Client: The target is a Lar family restriction alleviation protein from Eubacteriales, possibly a single domain of it.

Target sequence: MSVKIPTICPYCGGKVIFTDSAVLYGGKSYGDIYLCTNCNASVGVHNGTRRPLGTLANSVLKLKRQEVHRVFDGWWKAQKLGHGEAYRWLAGQMKLPVHRTHIGQFDMVQCEQTIQAVYAAQTEKEAA

Starting minibinder: NSMLRYYVEMFEELLKLREKLSRQMYDVMMELVRNPDGEENRRRIRRLRSLRQMFEEAYQMMVRHVERFLEAIERRQ

The two are predicted to dock like this:
Amino acid sequence: MSVKIPTICPYCGGKVIFTDSAVLYGGKSYGDIYLCTNCNASVGVHNGTRRPLGTLANSVLKLKRQEVHRVFDGWWKAQKLGHGEAYRWLAGQMKLPVHRTHIGQFDMVQCEQTIQAVYAAQTEKEAA
Amino acid sequence: NSMLRYYVEMFEELLKLREKLSRQMYDVMMELVRNPDGEENRRRIRRLRSLRQMFEEAYQMMVRHVERFLEAIERRQ
């Protein structure tokens, strides 16, 4: 597994539990999550499993990862790249091995670096 | 432009988040004032530090969203 099951929250040191996401969303469930009981940082799981989709995220990091997906996925799909091509490109930009290039594991700095790299690539293509 | 609209909508989400974080920080600060020697205070302090950090990060995202919005607008001109 590429992502460890979280037991201690990296943001506040609180206990992490496995629970239904309804506790965060006013009683509506969107599946199971790992949840910090002190600060509500959370992460979802692969459907029907206990495998985390990524690392635990607080509310800000969740929004930042959404921005990365919007910008990055929008860009490589518009370029008609394949998923593998896109992530090989991203790995090169981030100076990471491809197998460690997962947006769900990126922190705030890595997320911003991704966004900057995409906008730089867009600017170069528009000038050409 | 869908990216211009996206940045405006995300700015609103960040604004709502900062308002929520402000209320939560105030509540934790008041709990600490009321319970100066409580066993829960280590947890409350860690929570307050986490809230402050999130507040700062949300602010930085809002600033960057405005910058990107301006860049996108200026590129059209």
């Amino acid at each position: 597994m590429s992502v460890k099951i979280p037991t201690i929250c990296p943001y506040c040191g609180g206990k992490v539990i496995f629970t239904d996401s309804a506790v965060l969303y006013g009683g509506k469930s969107y599946g199971d999550i790992y949840l910090c009981t002190n600060c509500n940082a959370s992460v979802g799981v692969h459907n029907g499993t206990r495998r985390p989709l990524g690392t635990l995220a607080n509310s800000v990091l969740k929004l930042k990862r959404q921005e990365v997906h919007r910008v990055f996925d929008g860009w490589w799909k518009a370029q008609k790249l394949g998923h593998g091509e896109a992530y090989r490109w991203l790995a090169g930009q981030m100076k990471l091995p491809v197998h460690r290039t997962h947006i769900g594991q990126f922190d705030m700095v890595q997320c911003e670096q991704t966004i900057q790299a995409v906008y730089a690539a867009q600017t170069e293509k528009e000038a050409a | 432009n869908s990216m211009l609209r996206y940045y405006v909508e995300m700015f609103e989400e960040l604004l709502k988040l900062r308002e929520k974080l402000s209320r939560q920080m105030y509540d934790v600060m008041m709990e600490l004032v009321r319970n100066p020697d409580g066993e829960e205070n280590r947890r409350r302090i860690r929570r307050l530090r986490s809230l402050r950090q999130m507040f700062e990060e949300a602010y930085q995202m809002m600033v960057r969203h405005v910058e990107r919005f301006l860049e996108a607008i200026e590129r059209r001109q």

Consultant: All the structures and binding effects we discuss are computed, and none has been measured.

Client: What does the first trial, Y7R/R68Y, do?

Consultant: Predicted binding is improved, so both replacements are carried forward. On the binder's first helix, Arg7 turns Tyr7's hydrogen bond with the target's Glu67 into a salt bridge. On the second, Arg68 paired with the target's Glu67 and Glu112 but sat near its positive Lys64. Tyr68 removes that likely repulsion, hydrogen-bonds to Glu112 and still lies against Ile115 and Tyr119. Either replacement could account for the gain.

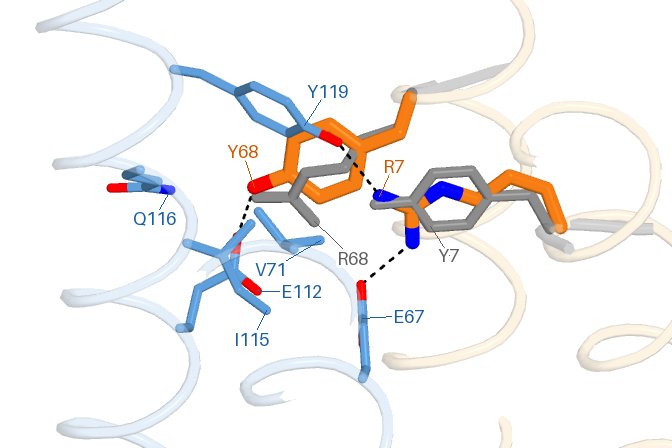
R68Y and Y7R near the target's Glu67, Glu112, Ile115 and Tyr119, with old side chains gray, new ones orange and target residues blue. The close-ups each come from a single predicted structure, whose polar contacts are dashed; the discussion ignores those that don't recur across predictions.

Client: What about S2Y/M61W on that design?

Consultant: This pair reduces predicted binding. The binder's Met61 nestled among the target's Val60, Leu63, Lys64 and Met108, whereas Trp61 keeps only Met108. Tyr2 gives up serine's hydrogen bonding to the target's Arg70 and meets Tyr119 instead. The whole binder shifts, perhaps because a rigid indole cannot fit where flexible methionine did.

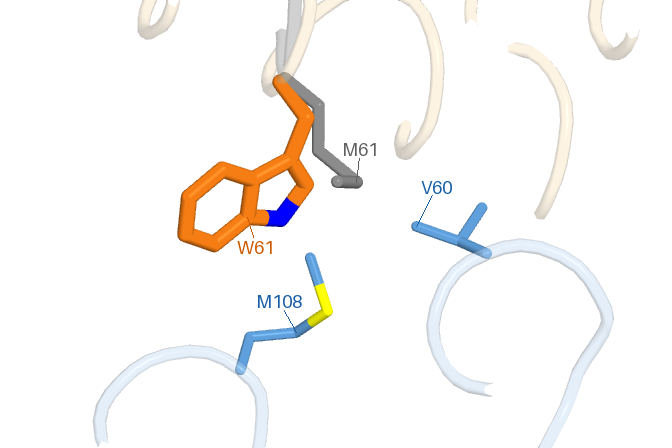
M61W near the target's Val60 and Met108, with the old binder laid onto the new pose.

Client: And E13K/M54E?

Consultant: Predicted binding is improved, and this becomes the best design so far. Like methionine, the binder's Glu54 rests against the target's Asn58 and Val60, but it adds hydrogen bonds to the backbone of Ser59 and Val60. These begin a helix, where exposed backbone NH groups suit a carboxylate. The binder's Lys13 only grazes the target's Leu63, so Glu54 seems the likelier contributor, though both are kept.

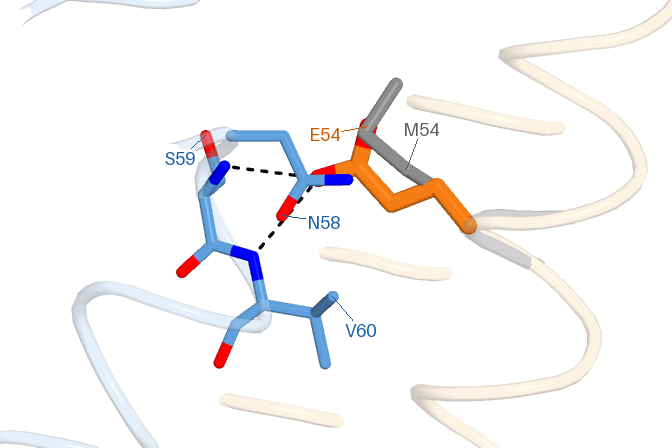
M54E beside the target's Asn58, Ser59 and Val60.

Client: How does A58K/R64Q fare?

Consultant: Predicted binding is sharply reduced. The binder's Ala58 just brushed the target's Val60, and Lys58 reaches Ser59 with a hydrogen bond. Gln64, however, loses arginine's salt bridge to the target's Glu112. The binder shifts, also separating its Arg7 from the target's Glu67. Lost charge pairing, crowding by lysine, or both may be responsible.

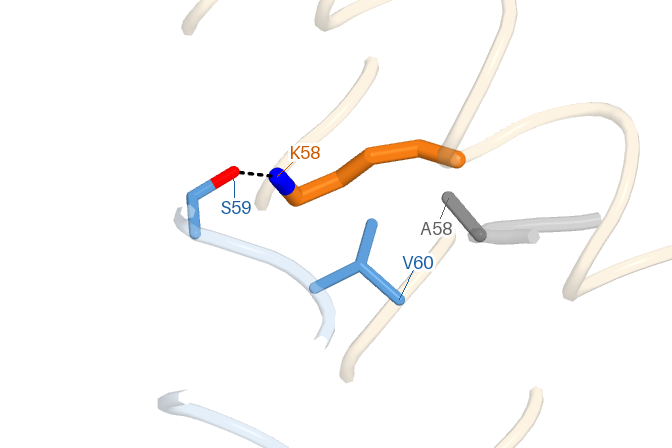
A58K beside the target's Ser59 and Val60.

Client: What happens with Y6F/R52S?

Consultant: Predicted binding is essentially unchanged, so the best design so far stands. The binder's Phe6 lies against the target's Glu67 and Arg70 as tyrosine did, suggesting that the hydroxyl is dispensable. Binder position 52 has no lasting contact with either side chain.

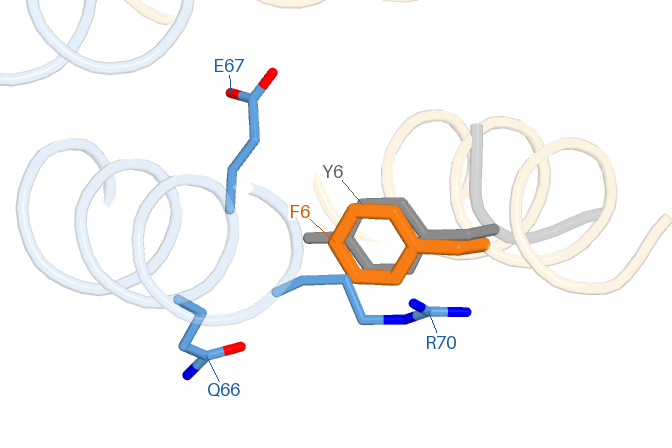
Y6F beside the target's Gln66, Glu67 and Arg70.

Client: And with S2D/S50A?

Consultant: These leave predicted binding about the same and are not adopted. Binder position 2 only skims the target's Arg70, so aspartate gains no salt bridge. Ala50 keeps serine's contact with the target's Tyr11 and adds Cys12. Either small side chain appears to fit against this loop.

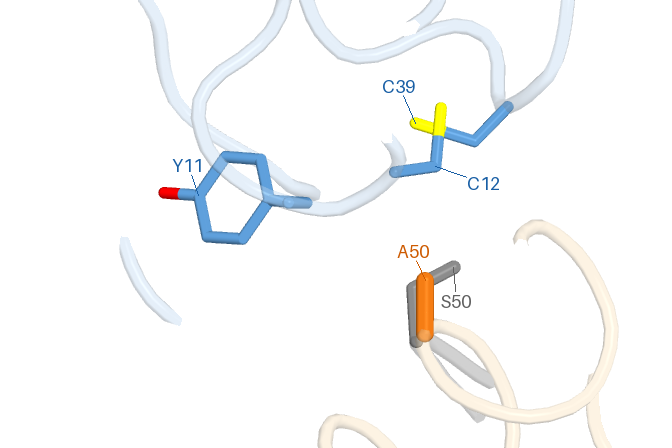
S50A near the target's Tyr11, Cys12 and Cys39.

Client: What if the pair is Y6F/A72D?

Consultant: Predicted binding is again much the same, and neither is kept. The binder's Phe6 preserves the ring's contacts with the target's Glu67 and Arg70. Neither alanine nor aspartate at binder position 72 engages the target, which probably explains why the added charge matters little.

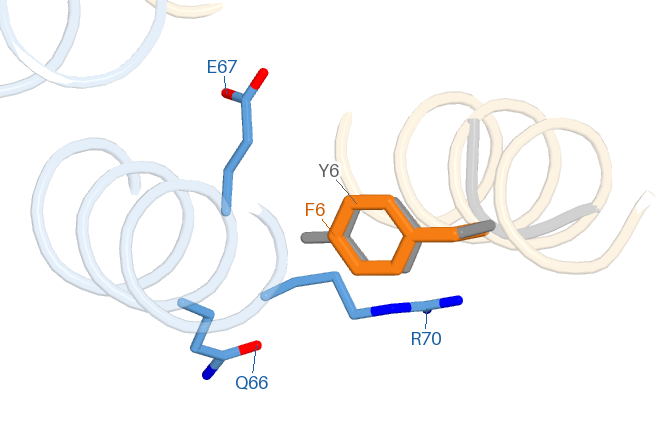
Y6F with the target's Gln66, Glu67 and Arg70.

Client: What comes of Y6R/E57Y?

Consultant: Predicted binding is reduced. The binder's Arg6 loses the ring's contact with the target's Glu67 and brings a positive charge near its Arg70, a plausible source of repulsion. Tyr57 touches the target's Val60 and Met108 just as glutamate did, so its ring gains no new partner. The binder's Tyr68 also loses hold of the target's Glu112.

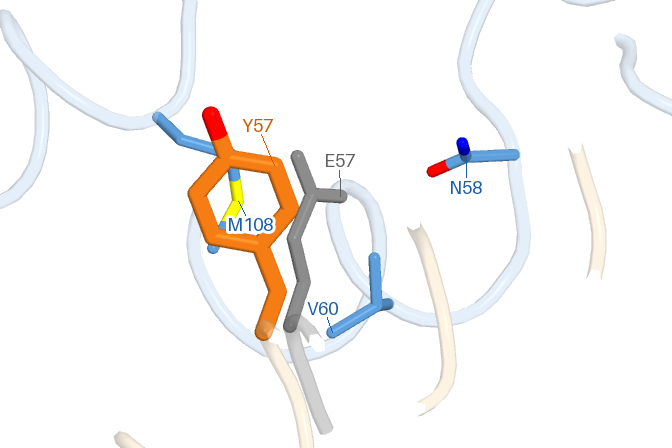
E57Y near the target's Asn58, Val60 and Met108.

Client: How about R47E/A58I?

Consultant: They reduce predicted binding greatly. The binder's Arg47 hydrogen-bonded to the backbone of the target's Asn38, while Glu47 hardly reaches that loop. Arginine can donate a hydrogen bond to a backbone carbonyl, and glutamate cannot. Ile58 makes fuller contact with the target's Val60 than alanine did, but the binder's Leu14 leaves the target's Leu63, so the added bulk may cost something too.

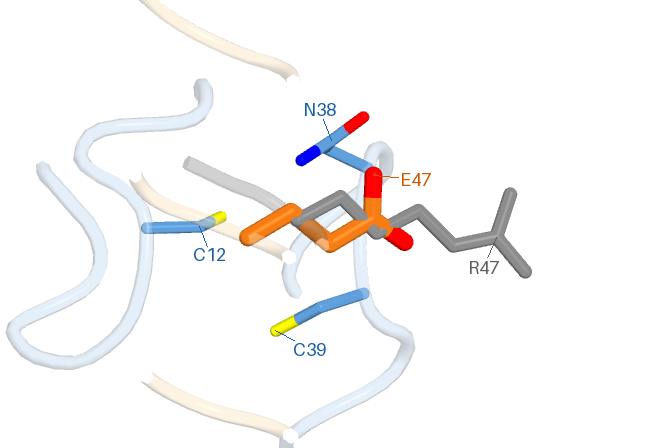
R47E near the target's Cys12, Asn38 and Cys39.

Client: What is the result of E54D/E71P?

Consultant: Predicted binding is heavily reduced. The binder's Asp54 keeps the charge but is a carbon shorter, and it hydrogen-bonds to the target's Asn58 instead of the Ser59 and Val60 backbone. Binder position 71 makes no stable contact before or after, but proline tends to disrupt helices, so the loss cannot be assigned to aspartate alone.

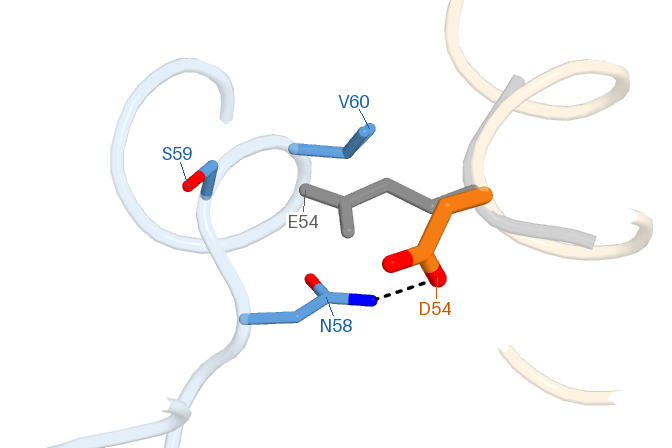
E54D beside the target's Asn58, Ser59 and Val60.

Client: And E57R/M61L?

Consultant: Here too predicted binding is much reduced. The binder's Arg57 retains the target's Met108 but loses Val60. Leu61 stays against the target's Lys64 and trades methionine's Leu63 contact for Met108. A branched side chain may fit this spot less well, and the charge reversal at binder position 57 may also count.

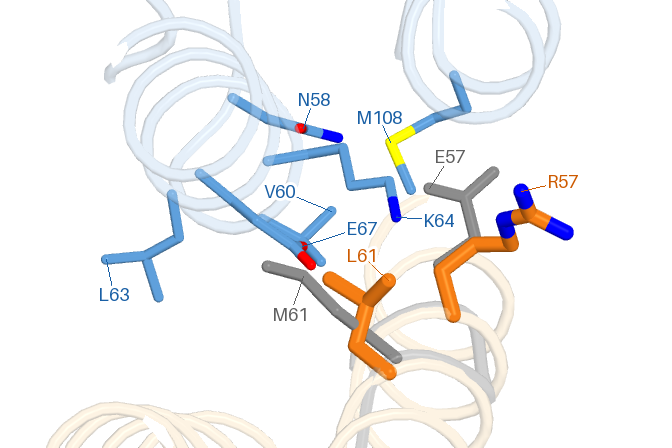
M61L and E57R near the target's Val60, Leu63, Lys64 and Met108.

Client: What does M3F/E57K do?

Consultant: It reduces predicted binding by a large margin. The binder's Met3 lay along the target's Arg70, whereas Phe3 meets Tyr119. Lys57 keeps glutamate's contacts with the target's Val60 and Met108. A positive charge may be unwelcome there, but the contacts do not explain so large a drop.

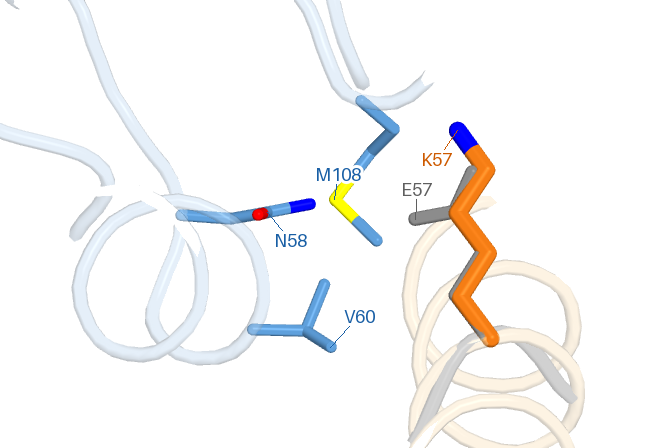
E57K near the target's Asn58, Val60 and Met108.

Client: How does E54N/E57D turn out?

Consultant: Predicted binding is strongly reduced. The binder's Asn54 still hydrogen-bonds to the target's Ser59 and the Val60 backbone, but lacks glutamate's charge and reach. Asp57 still touches the target's Val60 and Met108. Farther away, the binder's Tyr6, Met10 and Tyr68 lose contacts. The shorter side chains may seat the binder differently, and both are also poorer helix formers than glutamate.

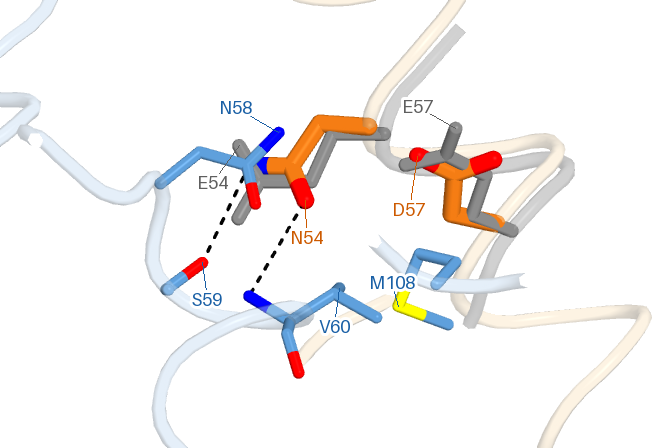
E54N and E57D near the target's Asn58, Ser59, Val60 and Met108.

Client: What about E54Q/M61D?

Consultant: With these, predicted binding is reduced. The binder's Gln54 has glutamate's length and still bonds to the target's Ser59, but loses Val60. Asp61 gives up methionine's contacts with the target's Leu63 and Lys64 and meets Met108, placing a charge on a largely oily surface. The binder shifts, and its Arg7 parts from the target's Glu67.

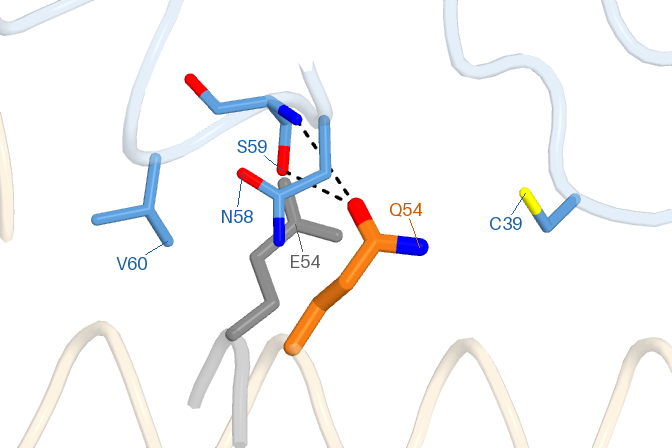
E54Q near the target's Asn58, Ser59 and Val60.

Client: And R46A/E54I?

Consultant: Predicted binding is reduced severely. The binder's Arg46 lay against the target's Cys12 and hydrogen-bonded to its backbone, which Ala46 scarcely reaches. Ile54 touches the target's Asn58, but its side chain cannot hydrogen-bond to the Ser59 and Val60 backbone. Both replacements remove polar anchors, so they may share the cost.

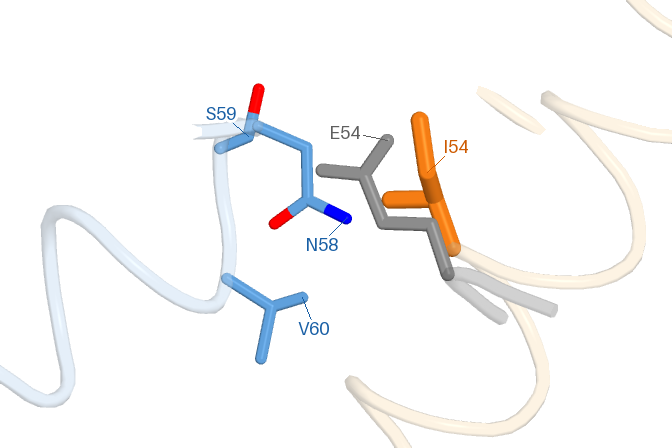
E54I beside the target's Asn58, Ser59 and Val60.

Client: What happens with L17A/R75Y?

Consultant: The pair reduces predicted binding. The binder's Leu17 covered the target's Ser59 and Val60, and alanine is too short to do so. Near the end of the binder's second helix, Tyr75 exchanges arginine's salt bridge with the target's Glu126 for a glancing touch. Either loss could matter.

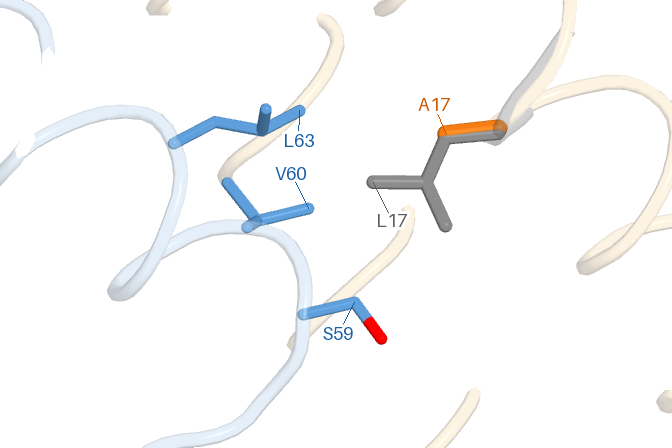
L17A near the target's Ser59, Val60 and Leu63.

Client: How does R7L/E71H do?

Consultant: Predicted binding is reduced. The binder's Leu7 cannot form arginine's salt bridge with the target's Glu67 and finds no other steady partner. His71, like the glutamate before it, stays clear of the target, which makes the lost bridge the likelier cause.

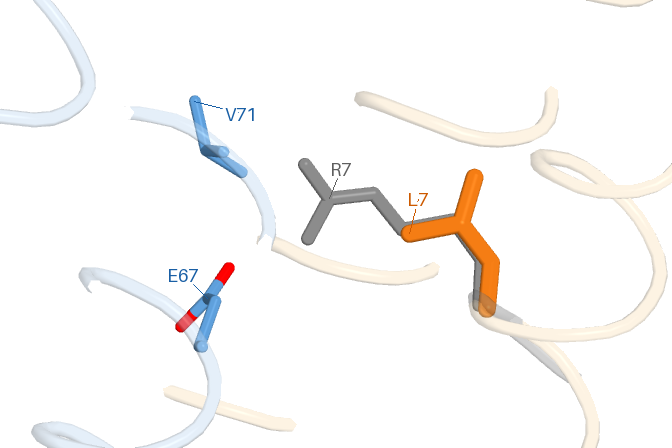
R7L near the target's Glu67 and Val71.

Client: And Y6F/E54M?

Consultant: This combination reduces predicted binding. The binder's Phe6 keeps its contacts with the target's Glu67 and Arg70. Met54 still rests against the target's Asn58 and Val60, but the backbone hydrogen bonds are gone. Since Y6F made little difference in its earlier pairings, the loss points to binder position 54 and the value of glutamate there.

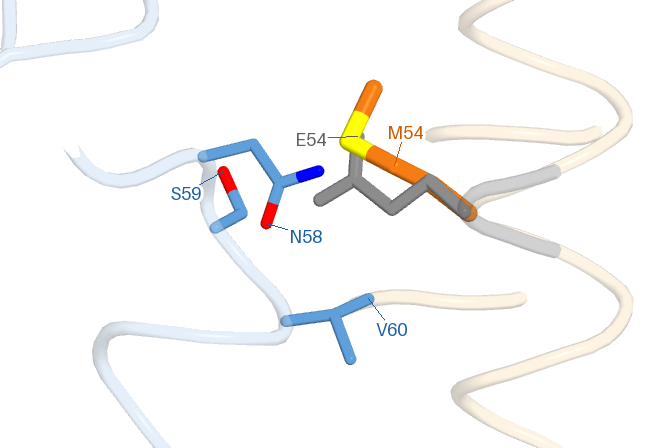
E54M beside the target's Asn58, Ser59 and Val60.

Client: Which design is best overall?

Consultant: The one from the third trial, carrying Y7R/E13K/M54E/R68Y. Its predicted binding is greatly improved over the start, and its interface is modelled with confidence.

Final sequence: NSMLRYRVEMFEKLLKLREKLSRQMYDVMMELVRNPDGEENRRRIRRLRSLRQEFEEAYQMMVRHVEYFLEAIERRQ

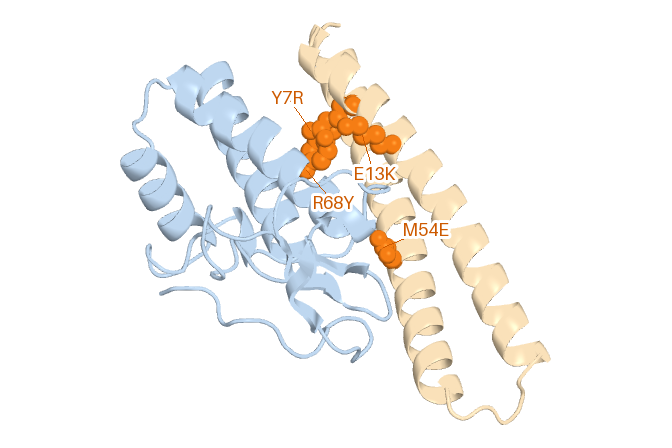
The whole final complex, with the target pale blue, the binder pale orange and side chains that differ from the start as orange spheres.

Client: What does this target want from a binder?

Consultant: The predictions favor glutamate at binder position 54, with the length and charge to engage the backbone of the target's Ser59 and Val60. This is the best-supported preference, since the others rest more heavily on paired replacements.

Around it, they favor nonpolar cover for the target's Val60 and Leu63 from the binder's Met10, Leu14, Leu17 and flexible Met61, with Glu57 retained beside the target's Met108. Binder arginines at 7, 64 and 75 pair with the target's Glu67, Glu112 and Glu126, while those at 43, 46 and 47 hold the loops at its Cys12 and Asn38. An aromatic ring suits binder position 6, against the target's Arg70, and tyrosine suits 68, against its Glu112 and Ile115. Small residues fit binder position 50, and positions 52 and 72 appear tolerant.

The predictions lean against shortening or neutralizing the binder's Glu54, removing its anchoring arginines, enlarging Ala58, replacing Glu57 or Met61, putting proline within its helices, and placing positive charge close to the target's Lys64 or Arg70.